Student: The target is a MarR family transcriptional regulator from Rhodospirillaceae: MPPPLPTTPVPALVLPQQRLLLQLVAMSGDIAVTHTAPSSILWRTLDECVAQRWVDRTEISPGVYKVTLRPRGRAIARAEEAGAPPGADT
The starting binder is a nanobody, numbered sequentially: DVQLVESGGGLVQPGGSLRLSCAASGDIFIILLAGWYRQAPGKQRELVATIASTGRIKYADSVKGRFTISRDNAKNTVYLQMNSLRPEDTAVYYCNAIILGRGDILSKYWGQGTLVTVSS

Computed backbone of the complex, before any changes:
């Protein structure tokens, strides 16, 4: 008998900076960011969260983007508030 | 790097007032979001108030009208004015902030906590 198939794909990792951006938007509400430094940690993290469909990014004036949470992004932000450290018990 | 230090806690009678301060030091470009949390013995830590760099403010329902959060960006300091204090406000109060540092470092920081006791 072949080994059992993997039960699920590995869940998408939520990197620390991505989680932090999601928490920022969740707690502060919609934010505006300026596309002035595409290599900045803030802009790169925003690109990653948009690609994952965790946030929406909408240009509201030239080079200025409004960032809003999508439902999955909000769920990820909330999961960190509730979680205990992994591996505490057996 | 960045450090948060709270001050202003103490013992106060019901109906009294206290002002908490949270001073951030280090290579700070901007405090994007700051807040106060509290934890009473045997209870979960709960959000008290937040203030964003945009000026948006949120309060827990239990403190609305009694507590005021503010910030002084020149001093990198966040304040919590607590008025009409009640025994149920007794807790360790923690400052938390999401800060973009000058070295392009985005991180979350916690202070050490300051004890507020409201008792006759």
């Amino acid at each position: 008998m072949p080994p059992p198939l993997p039960t699920t794909p590995v869940p998408a990792l939520v990197l620390p900076q991505q989680r932090l951006l999601l928490q920022l938007v969740a707690m502060s509400g919609d934010i505006a960011v300026t596309h002035t430094a595409p290599s900045s940690i803030l802009w790169r993290t925003l690109d990653e969260c948009v690609a994952q469909r965790w946030v929406d990014r909408t240009e509201i004036s030239p080079g200025v983007y409004k960032v809003t949470l999508r439902p999955r992004g909000r769920a990820i932000a909330r999961a960190e508030e509730a979680g205990a450290p992994p591996g505490a018990d057996t | 790097d960045v450090q948060l230090v709270e001050s202003g806690g103490g013992l106060v009678q019901p109906g009294g007032s206290l002002r908490l301060s949270c001073a951030a030091s280090g290579d700070i470009f901007i405090i994007l979001l700051a807040g106060w949390y509290r934890q009473a013995p045997g209870k979960q830590r709960e959000l008290v108030a937040t203030i964003a760099s945009t000026g948006r403010i949120k309060y827990a329902d239990s403190v609305k009208g009694r507590f005021t959060i503010s910030r002084d960006n020149a001093k990198n300091t966040v304040y919590l004015q607590m008025n009409s204090l009640r025994p149920e406000d007794t807790a360790v109060y923690y400052c938390n902030a999401i800060i973009l540092g000058r070295g392009d470092i985005l991180s979350k920081y916690w202070g050490q906590g300051t004890l507020v006791t409201v008792s006759s």
Where do they meet?

Tutor: Mainly along a target helix bearing L20, L24, M27 and S28, with target I41 nearby. All structures here are models, and every binding outcome is a prediction drawn from them.

Student: The first candidate swaps I to F at position 98, D to R at 104, S to F at 107 and K to N at 108. What happens?

Tutor: In CDR3, I98 contacts target L20 and L24, D104 hydrogen-bonds to target I41's backbone, and K108 to target Q23. Computed binding drops sharply, leaving no reliable pose. Added bulk or charge reversal may be responsible.

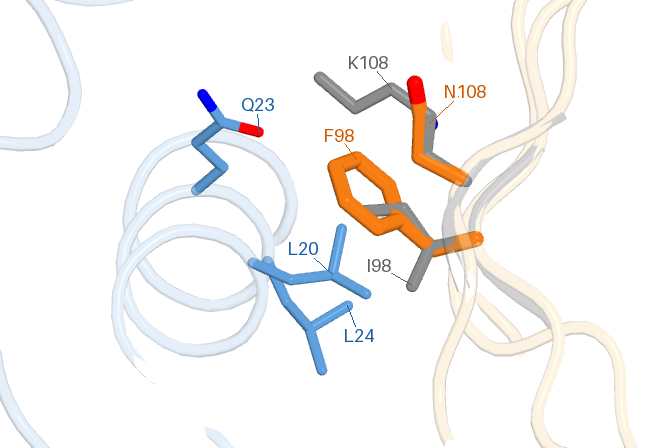
Swaps at 98 and 108 are overlaid on the parent pose near target L20, Q23 and L24, with old side chains gray, new ones orange and the target blue. Only one of the repeated predictions is pictured each time, with dashes for its possible hydrogen bonds; the text follows the consensus of the predictions, so the two can differ.

Student: What about L to V at position 33 and S to G at 107?

Tutor: L33 in CDR1 rests against target L24, M27 and S28; S107 grazes target L20. This is a better predicted binder and becomes the parent sequence. V33 keeps those contacts, and binder T50 gains a hydrogen bond to target M27's backbone. Smaller residues may let the helix settle closer.

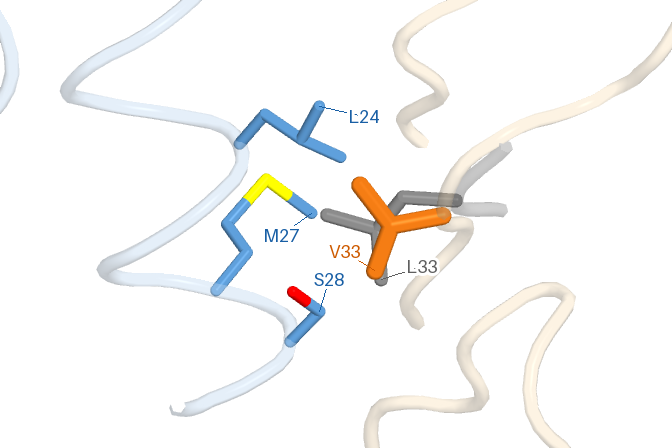
The swap at 33 appears beside target L24, M27 and S28.

Student: And N to K at position 96, G to L at 101, I to H at 105 and K to L at 108?

Tutor: Within CDR3, N96 brushes target M27 and K108 meets target L20 and Q23; the others lack steady contacts. The set is computed to be favorable and is carried forward. K96 lies against target M27 and forms a salt bridge with target E81, while L108 retains target L20. Lysine's long, charge-tipped chain plausibly suits both neighbors.

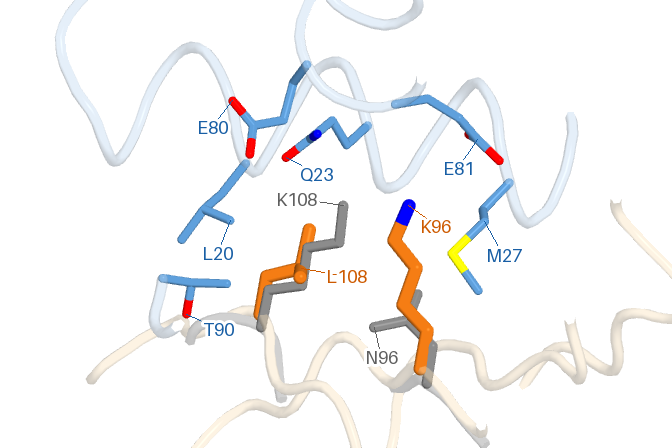
Swaps at 96 and 108 appear with target L20, Q23, M27 and E81.

Student: L to E at position 100, D to V at 104, G to M at 107 and Y to R at 109?

Tutor: Of these, only D104 makes substantial contact, at target S40 and I41. The candidate is a far poorer predicted binder. V104 still touches target I41, but its side chain cannot hydrogen-bond, a likely cost.

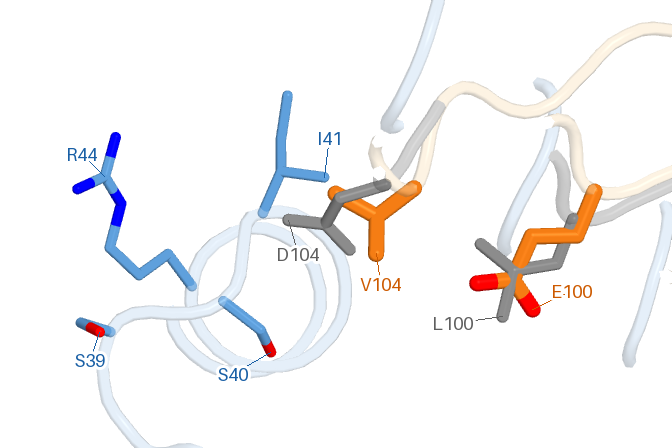
Swaps at 100 and 104 appear with target S40 and I41.

Student: How about L to K at position 32, A to V at 52, R to K at 56 and K to R at 96?

Tutor: Binder L32 touches target L24, A52 and more faintly R56 meet target S28, and K96 pairs with target E81. These swaps are expected to reduce affinity greatly. The binder shifts, losing the salt bridge and K58's hydrogen bonds to the backbone of target A26 and M27. Charge beside nonpolar target L24 may also hurt.

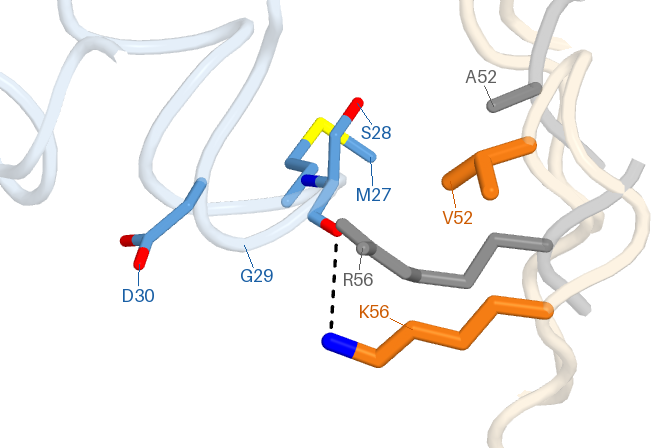
Swaps at 52 and 56 appear with target S28, G29 and D30.

Student: A to T at position 52 and I to T at 57?

Tutor: In CDR2, A52 touches target S28, while I57 has no steady partner. Computed binding is essentially unchanged, so the parent sequence stays. T52 keeps the contact; binder K58's hydrogen bonds disappear, suggesting they are dispensable.

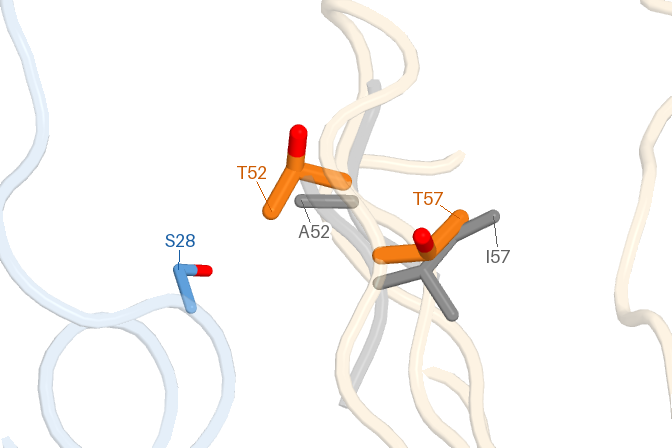
Swaps at 52 and 57 appear with target S28.

Student: T to F at position 50 and H to S at 105?

Tutor: T50 in CDR2 sits against target M27, and H105 skims target I41. Computed binding goes down. Both replacements contact those partners, but the pose moves and binder V33 loses target L24 and S28. The ring may be too bulky.

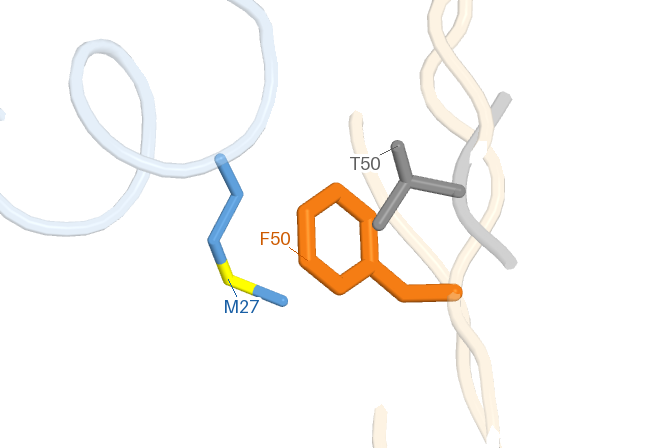
The swap at 50 appears beside target M27.

Student: G to M at position 35 and G to S at 107?

Tutor: These glycines lightly touch target M27 and L20, respectively. The pair is computed to be unfavorable. M35 now presses against target M27, perhaps crowding an already covered residue.

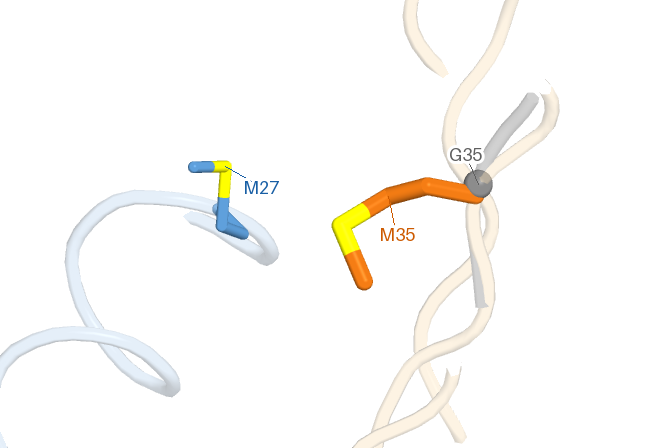
The swap at 35 appears beside target M27.

Student: What of R to L at position 56, K to F at 58, I to V at 98 and L to P at 106?

Tutor: K58 bonds to the target backbone, I98 contacts target Q23 and L24, and the others touch lightly. Computed binding falls steeply. V98 and P106 meet target L20, but the binder shifts and D104 loses target I41. Proline may distort CDR3.

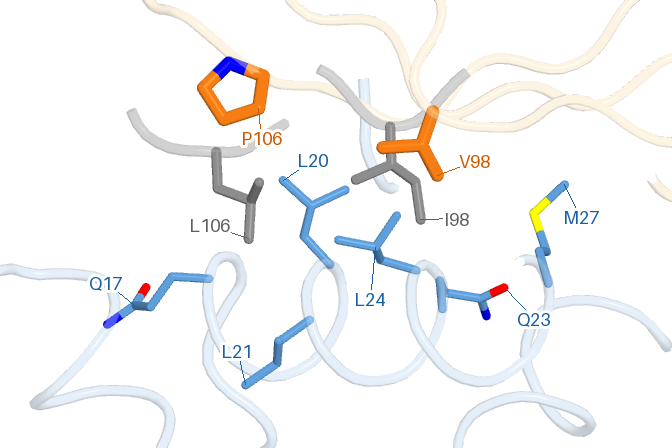
Swaps at 98 and 106 appear with target Q17, L20, Q23 and L24.

Student: A to T at position 52, T to S at 54, I to T at 57 and G to D at 103?

Tutor: Only A52 has a steady partner, target S28. The combination is expected to enhance affinity and becomes the parent sequence. D103 grazes target I41, binder L106 gains target L42, and binder K58's bonds vanish. The swaps at 52 and 57 are neutral together, which implicates S54 or D103, though their own contacts explain little.

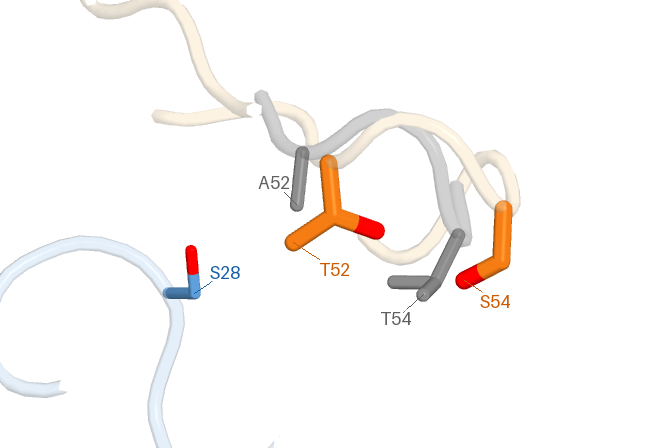
Swaps at 52 and 54 appear with target S28.

Student: V to L at position 33, K to N at 96, H to I at 105 and L to Q at 108?

Tutor: V33 and K96 share target M27, H105 meets target Q17 and I41, and L108 meets target L20. This is a much poorer predicted binder. N96 disengages, I105 hardly makes contact and L33 misses target S28. Three swaps undo earlier ones, suggesting those matter collectively.

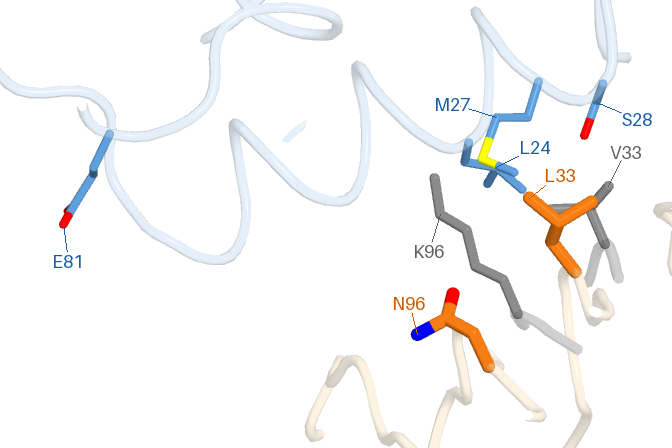
Swaps at 33 and 96 appear with target L24, M27, S28 and E81.

Student: T to D at position 52 and L to R at 106?

Tutor: T52 touches target S28; L106 nestles among target L20, L21 and L42. The pair is computed to be strongly unfavorable, with no dependable pose. That leucine cluster probably tolerates charge poorly, though D52 may contribute.

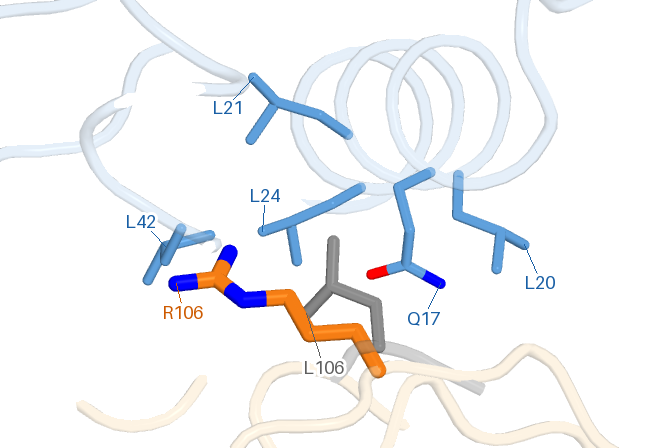
The swap at 106 is overlaid on the parent pose near target L20, L21 and L42.

Student: I to S at position 98 and D to Q at 104?

Tutor: I98 spans target Q23, L24 and M27, and D104 bonds to target I41. Computed binding plunges, and no trustworthy complex emerges. Serine may cover too little nonpolar surface, and glutamine may fit the backbone less well.

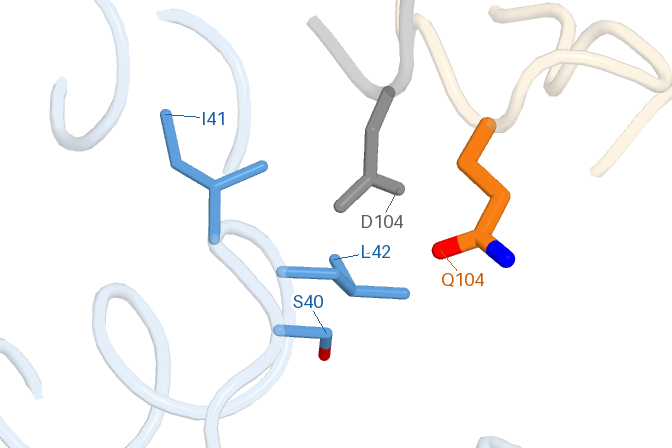
The swap at 104 appears with target S40, I41 and L42.

Student: L to F at position 32 and T to Y at 52?

Tutor: The old residues touch target L24 and S28, respectively. The candidate is a far poorer predicted binder whose placement is uncertain. One or both rings may lack room.

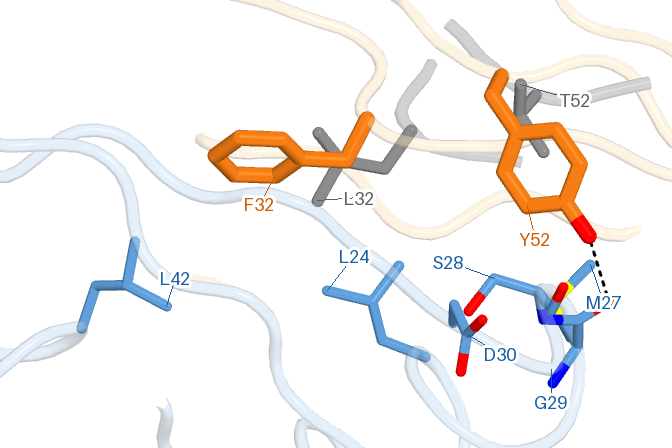
Swaps at 32 and 52 appear with target L24, M27 and S28.

Student: R to K at position 56, D to F at 103, D to S at 104 and L to V at 108?

Tutor: R56 bonds to the target backbone at S28 and D30, both aspartates adjoin target I41, and L108 meets target L20. Expected affinity is greatly reduced. K56 keeps only target S28, F103 and S104 disengage, and CDR1 loses target L24. V108's added contact with target Q23 apparently cannot compensate.

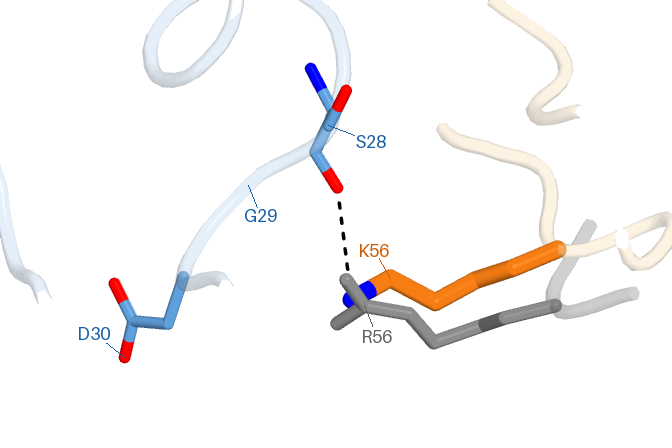
The swap at 56 appears with target S28, G29 and D30.

Student: D to T at position 104 and L to E at 108?

Tutor: D104 holds target I41, and L108 covers target L20. These swaps are computed to be highly unfavorable, yielding no reliable pose. Losing aspartate and putting charge against leucine are both plausible causes.

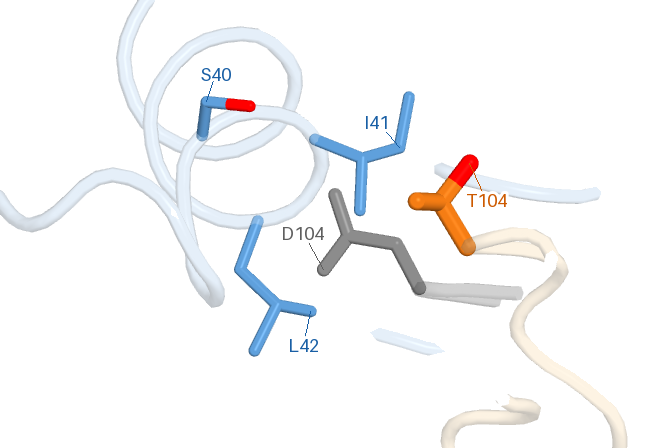
The swap at 104 appears with target S40, I41 and L42.

Student: V to A at position 33, D to G at 104, H to D at 105 and G to S at 107?

Tutor: V33 spans target L24, M27 and S28, D104 and H105 meet target I41, and G107 brushes target L20. Computed binding goes down sharply. A33 retains only target M27, while G104 and D105 make glancing contact. Alanine is probably too short, and glycine cannot replace aspartate's side-chain bond.

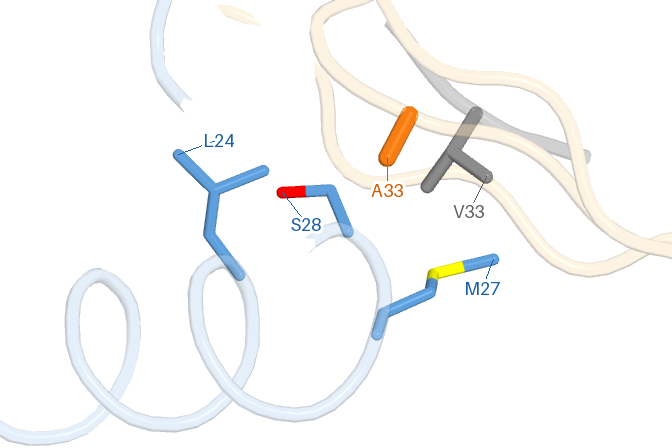
The swap at 33 appears with target L24, M27 and S28.

Student: Which candidate is best overall?

Tutor: The tenth, a far better predicted binder than the start: DVQLVESGGGLVQPGGSLRLSCAASGDIFIILVAGWYRQAPGKQRELVATITSSGRTKYADSVKGRFTISRDNAKNTVYLQMNSLRPEDTAVYYCKAIILLRDDHLGLYWGQGTLVTVSS

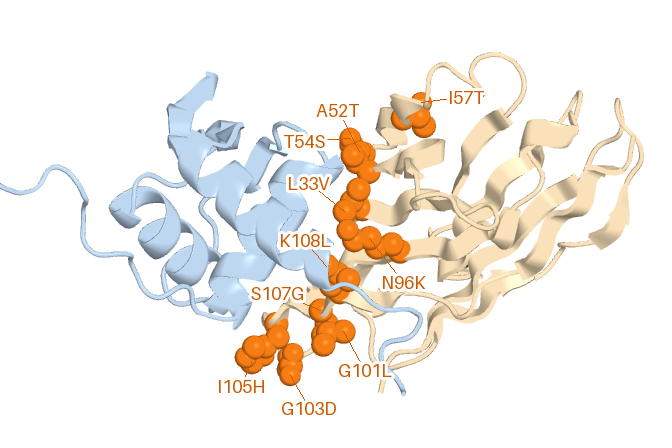
The final complex shows the target in pale blue, the binder in pale orange and changed side chains as orange spheres.

Student: What does this target want from a binder?

Tutor: The predictions favor moderately sized nonpolar side chains along the target helix: binder L32, V33 and I98 around target L24, and L106 and L108 around target L20. They favor compact threonines at binder positions 50 and 52, lysine at 96 beside target M27, and D104 bonding to target I41's backbone with H105 alongside. Every candidate replacing D104 is a much poorer predicted binder, though swaps always come in groups, so individual roles remain inferences. The models argue against charge facing the target's leucines, extra bulk near target M27 and S28, and proline at binder position 106.